# A nanobody against an L,D-transpeptidase domain

A tryptophan on one of the target's strands, surrounded by nanobody side chains, was the most distinctive residue of this site. The target was an L,D-transpeptidase catalytic domain-containing protein from Alphaproteobacteria, possibly just one domain of it, and the binder was a 125-residue nanobody. Every structure and binding outcome described here was computed rather than measured.

Target sequence: MLVPTAALAGVRAVIDLSEQEMTVYVNGWPRHTWPVSTGRPGYPTPTGSFQPIRLERKWFSRKYDWAPMPHSVFFRGGYAIHGTTEIRRLGHRASHGCVRLHPDNAATLFGLIERYGKANSRIVISR

Starting nanobody: QVQLVETGGGLVQTGGSLRLSCKASGRTFGISVMGWFRQAPGKERDFVAKIDWRDDSTTYADSVKGRFTISRDNASNMVYLLMNNLKPEDTAVYYCAAVQRLPAVYGRDNLKEYWGQGTQVTVSS

Numbering runs sequentially along each chain and follows no antibody scheme. The tryptophan, target Trp29, initially lay against the nanobody's Val33 in CDR1, Phe37 and Phe47 in the framework, Lys50 in CDR2, and Ala97 and Val99 in CDR3. More of CDR3 followed the target strand from Pro30 to Trp34 and reached Glu21 and Arg88. Each mutant carried one change to the nanobody and was compared with the best design so far.

## 1. Arg108Gln

Arg108Gln, in CDR3, gave a predicted loss. The arginine had only brushed the target's Thr33, Trp34 and Pro35, and glutamine still grazed Thr33 and Pro35. Such faint contacts did not explain the result. Arg108 stayed.

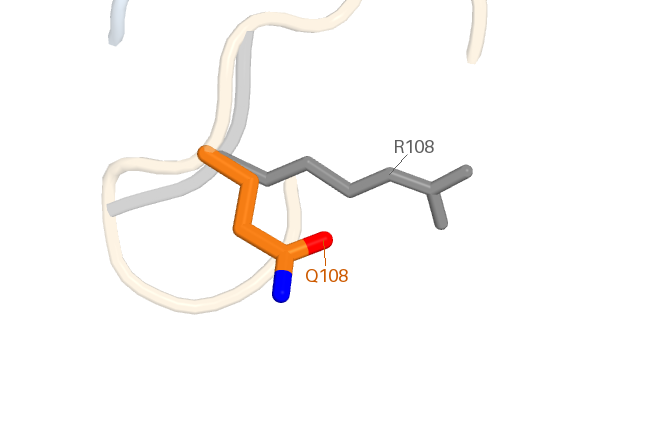
Arg108Gln, with no target residue near enough to draw; close-ups show the old side chain in gray, the new one in orange and target residues in blue. The close-ups each come from a single predicted structure, whose polar contacts are dashed; the text counts only contacts that most of the models share.

## 2. Leu111Ile

With Leu111Ile in CDR3, the nanobody was predicted to bind far more weakly. Leucine had rested along the target strand, against Pro30, Arg31, His32 and Thr33. The mutant could not be placed reliably, so its contacts were unknown. Isoleucine branches closer to the backbone, which may have been awkward in the starting loop. Leucine was retained.

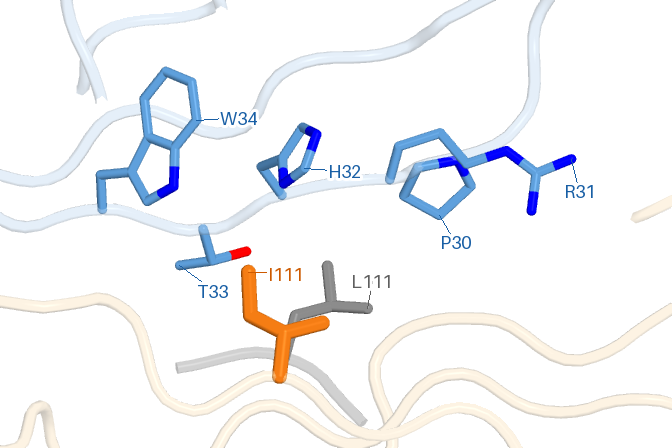
Leu111Ile laid onto the earlier design's pose, with target residues Pro30 to Trp34.

## 3. Tyr106Phe

Predicted binding was essentially unchanged by Tyr106Phe in CDR3. Both rings lay against Arg88, in a target helix, which suggested that the tyrosine hydroxyl added little. The starting nanobody remained the best design so far.

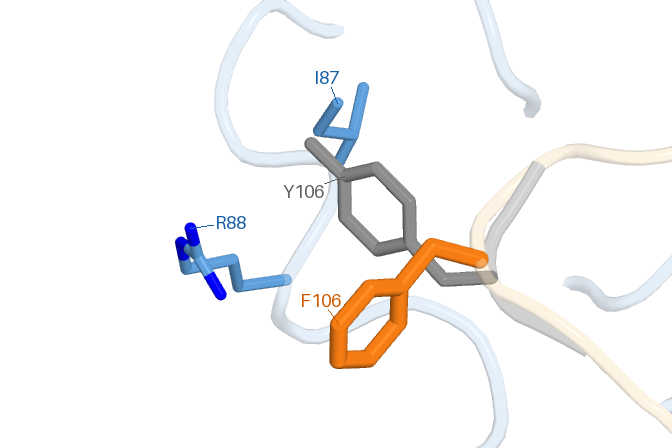
Tyr106Phe beside the target's Ile87 and Arg88.

## 4. Glu113Thr

Glu113Thr, near the end of CDR3, brought a predicted gain and was carried forward. Glutamate had made a hydrogen bond to target Trp29 and a salt bridge with target Arg31. Threonine gave up the salt bridge, kept a hydrogen bond to Trp29 and also nestled against that residue. With both a hydroxyl and a methyl group, it can offer polar and nonpolar contact at short range, which apparently outweighed an exposed charge pair.

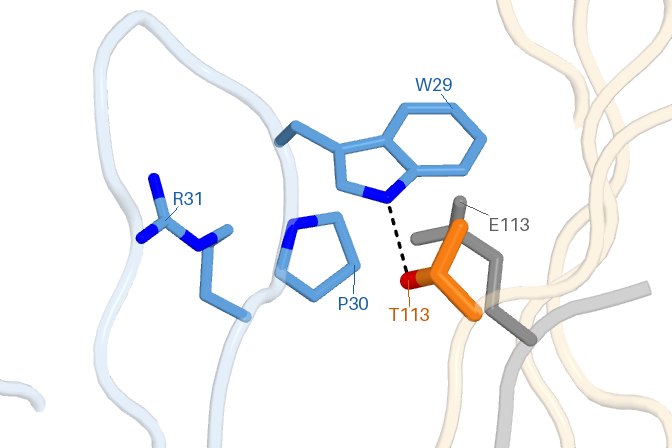
Glu113Thr with the target's Trp29, Pro30 and Arg31.

## 5. Leu111Ile

Leu111Ile, now alongside Thr113, made no appreciable difference to predicted binding. Isoleucine met the target's Pro30, His32 and Thr33 but not Arg31. Nearby, nanobody Asp109 traded close packing with target Trp34 for a hydrogen bond to it, and the backbone of nanobody Gly107 lost its hydrogen bond to target Asn105. These shifts may have roughly cancelled. The change was not adopted.

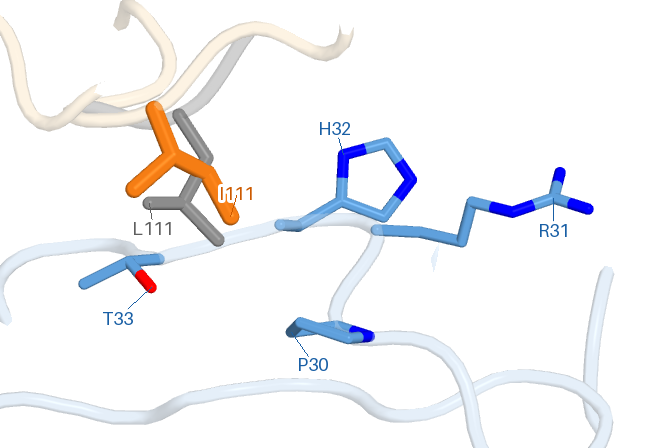
Leu111Ile next to target residues Pro30 to Thr33.

## 6. Asn110Arg

The Asn110Arg mutant, changed in CDR3, was predicted to bind more tightly. Asparagine had lain against target Thr33, their backbones joined by a hydrogen bond. Arginine preserved both interactions and added a salt bridge with target Glu21, which already paired with nanobody Arg101. The gain probably came from a long, positive side chain reaching the acid without disturbing the backbone pairing. The best design so far now held Arg110 and Thr113.

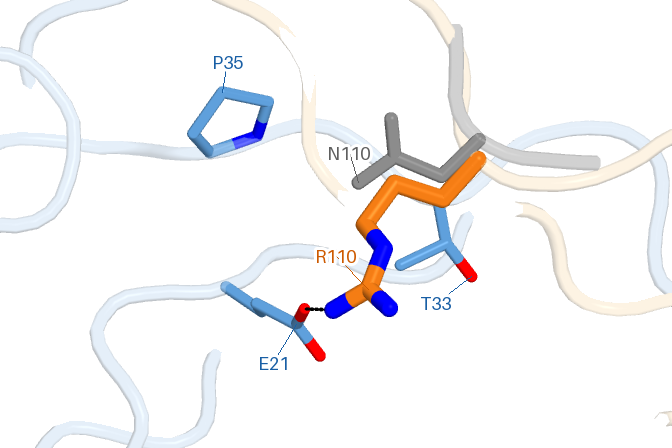
Asn110Arg with the target's Glu21, Thr33 and Pro35.

## 7. Tyr106Leu

Tyr106Leu left predicted binding about where it was. Leucine leaned on target Arg88, as tyrosine and phenylalanine had. This contact seemed to need only some hydrophobic bulk, aromatic or not. Tyr106 was kept.

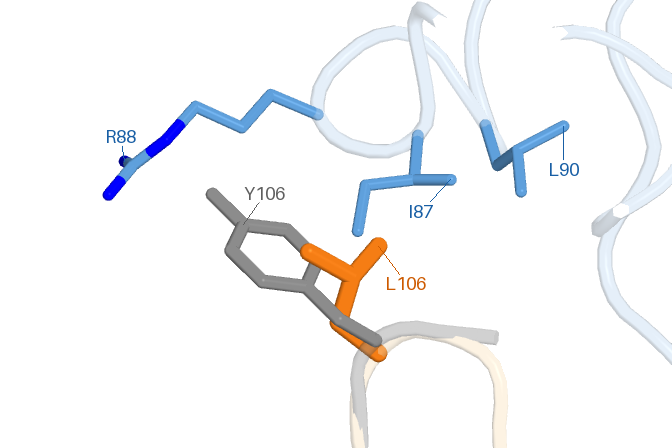
Tyr106Leu near the target's Ile87, Arg88 and Leu90.

## 8. Leu111Tyr

A large predicted loss followed Leu111Tyr. Whereas leucine had fitted along target residues Pro30 to Thr33, no dependable binding arrangement emerged with tyrosine. Its long, rigid ring may have been too bulky for the space against the strand, and it was dropped.

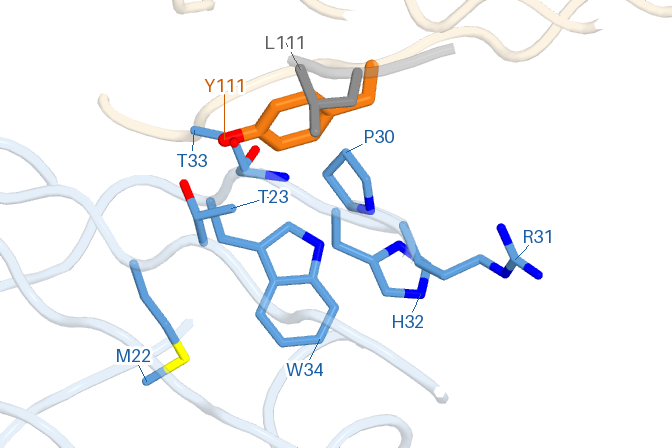
Leu111Tyr superimposed on the earlier design's pose, with the target's Met22, Thr23 and Pro30 to Trp34.

## 9. Gly35Pro

Gly35Pro, at the end of CDR1, was predicted to weaken binding greatly. Glycine had made only glancing contact with target Trp29, and the mutant's position on the target was uncertain. Proline restricts the backbone and removes an amide hydrogen, so it may have distorted the nanobody surface beneath the tryptophan or crowded the ring. Glycine stayed.

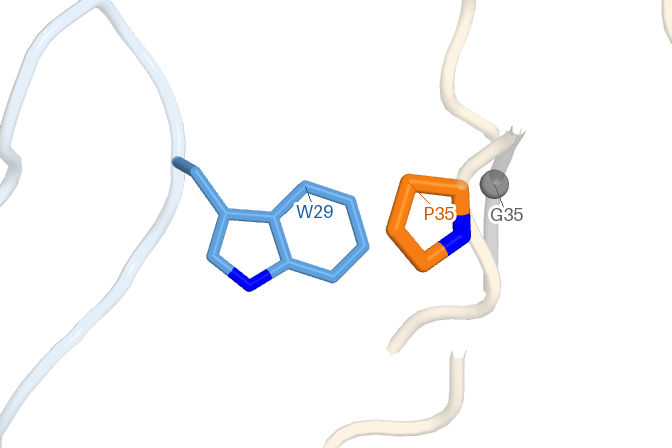
Gly35Pro laid onto the earlier design's pose, beside target Trp29.

## 10. Thr59Val

For Thr59Val in CDR2, the prediction was neither a gain nor a loss. Threonine had sat against Leu8 in a target loop. The similarly shaped valine only skimmed it, while nanobody Val33 picked up contact with target Pro30. Replacing the hydroxyl with a methyl group offered no evident benefit, and Thr59 remained.

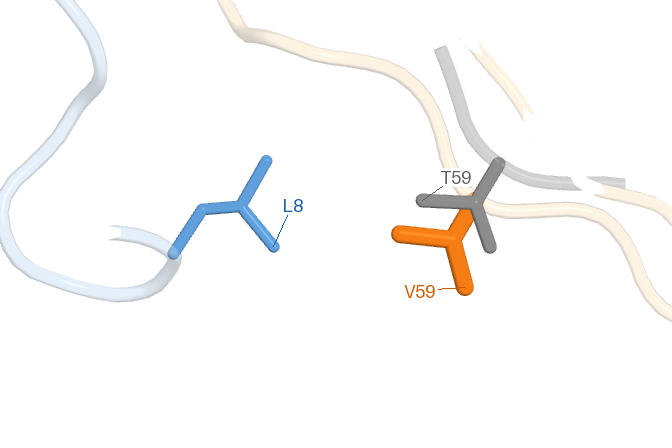
Thr59Val and the target's Leu8.

## 11. Ala97Ile

Ala97Ile, at the base of CDR3, caused a large predicted loss. Isoleucine still touched target Trp29, as alanine had, but its neighbours suffered. Nanobody Thr113 lost both its hydrogen bond and its packing with Trp29, and nanobody Leu111 lost touch with target Arg31. The extra bulk probably pushed this part of the loop away from the target. Alanine was retained.

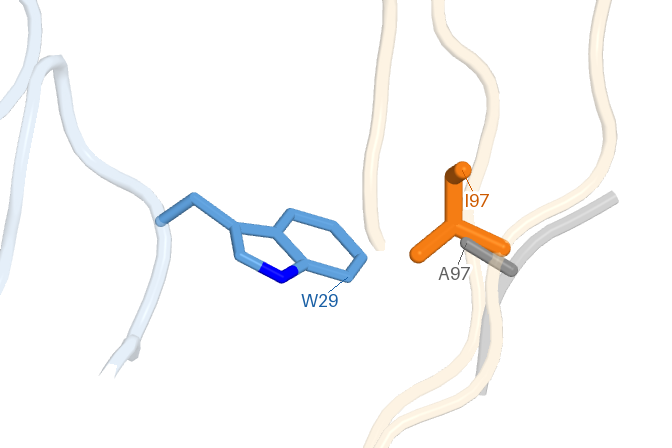
Ala97Ile beside target Trp29.

## 12. Leu111Arg

The nanobody carrying Leu111Arg was predicted to bind much more weakly. Leucine's contacts with target Pro30 to Thr33 gave way to a complex that could not be modelled with confidence. A long, charged side chain plausibly fitted this snug spot poorly, especially near the target's positive Arg31. The change was discarded.

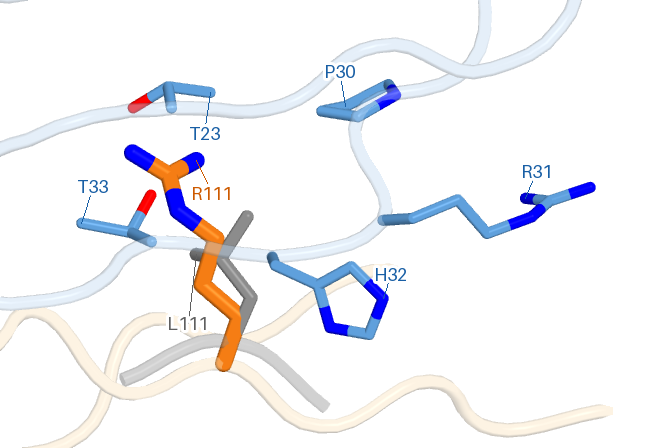
Leu111Arg overlaid on the earlier design's pose, with the target's Thr23 and Pro30 to Thr33.

## 13. Leu111Ile

In the presence of both Arg110 and Thr113, Leu111Ile produced a predicted gain and joined the best design so far. Isoleucine matched leucine's contacts with the target's Pro30, Arg31, His32 and Thr33, and nanobody Arg110 gained contact with target Pro35.

The same change had been a large predicted loss in the starting nanobody and neutral with Thr113 alone. Its new neighbours may have settled the loop in a position that suited isoleucine, although the contacts did not fully explain so wide a spread.

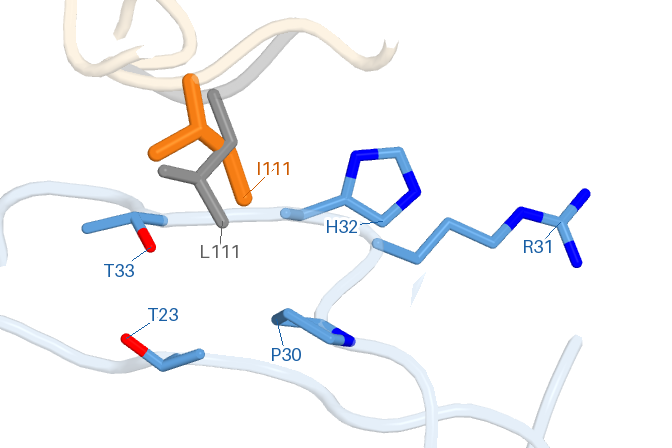
Leu111Ile with the target's Thr23 and Pro30 to Thr33.

## 14. Arg101Leu

Predicted binding fell sharply with Arg101Leu in CDR3. Arginine had formed a salt bridge with target Glu21, whereas the shorter, uncharged leucine merely grazed target Thr33. Nanobody Arg110 also lost its contact with target Pro35. Arg110 apparently could not stand in for Arg101, which was kept.

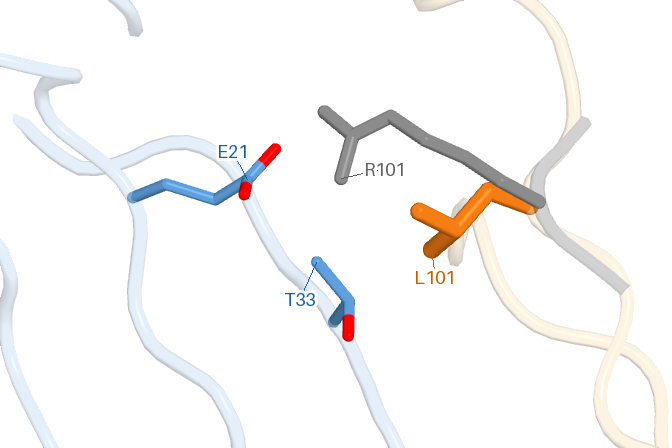
Arg101Leu near the target's Glu21 and Thr33.

## 15. Ile111Thr

Ile111Thr resulted in a large predicted loss. Isoleucine had covered target Pro30 through Thr33, but threonine packed only with His32. It did form a hydrogen bond to the backbone of target Thr33, and nanobody Asp109 gained one to target Trp34. Those bonds seemingly could not repay the missing hydrophobic contact, so isoleucine stayed.

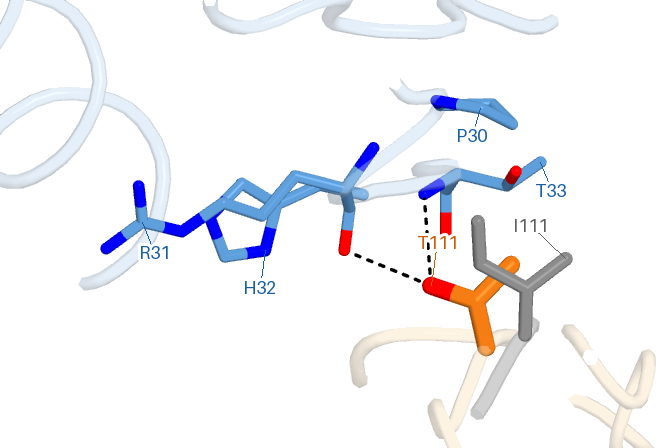
Ile111Thr against target residues Pro30 to Thr33.

## The best design

The best design overall combined Asn110Arg, Leu111Ile and Glu113Thr, all in CDR3. It was predicted to bind far more tightly than the starting nanobody, and its interface was modelled with confidence.

Final nanobody: QVQLVETGGGLVQTGGSLRLSCKASGRTFGISVMGWFRQAPGKERDFVAKIDWRDDSTTYADSVKGRFTISRDNASNMVYLLMNNLKPEDTAVYYCAAVQRLPAVYGRDRIKTYWGQGTQVTVSS

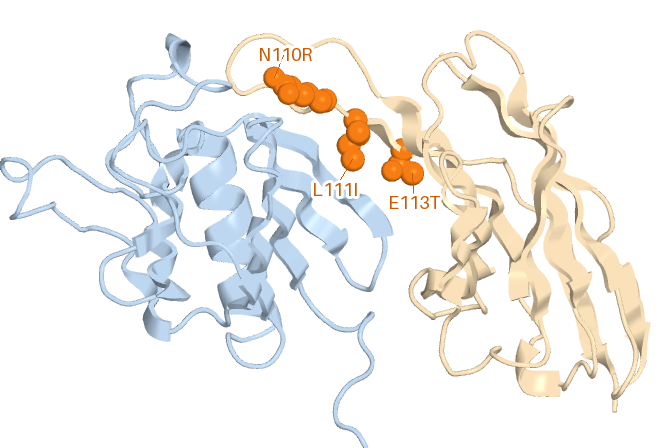
The whole final complex, with the target in pale blue, the nanobody in pale orange and the side chains that differ from the start as orange spheres.

## What this target wants from a binder

The predictions favored a close, largely nonpolar cradle for target Trp29, built from the nanobody's Val33, Phe37, Phe47, Lys50, Ala97 and Val99. Beside it, a short side chain able both to pack and to hydrogen bond, Thr113, did better than glutamate. Small residues were preferred at nanobody positions 35 and 97, where proline and isoleucine, respectively, brought large predicted losses.

Along the target strand, the predictions favored a medium-sized aliphatic residue at nanobody position 111. That meant leucine or, with Arg110 and Thr113 in place, isoleucine. Tyrosine, arginine and threonine were choices to avoid there. The backbone pairing of nanobody position 110 with target Thr33 persisted in the best design, as did contacts from nanobody Asp109 to target His32, Thr33 and Trp34, although Asp109 was never varied.

Around target Glu21, the predictions favored long, positive side chains, with arginine at both nanobody positions 101 and 110. Arginine also beat glutamine at position 108, for unclear reasons. The edges were more forgiving: tyrosine, phenylalanine or leucine served at position 106 against target Arg88, and threonine or valine at position 59 near target Leu8.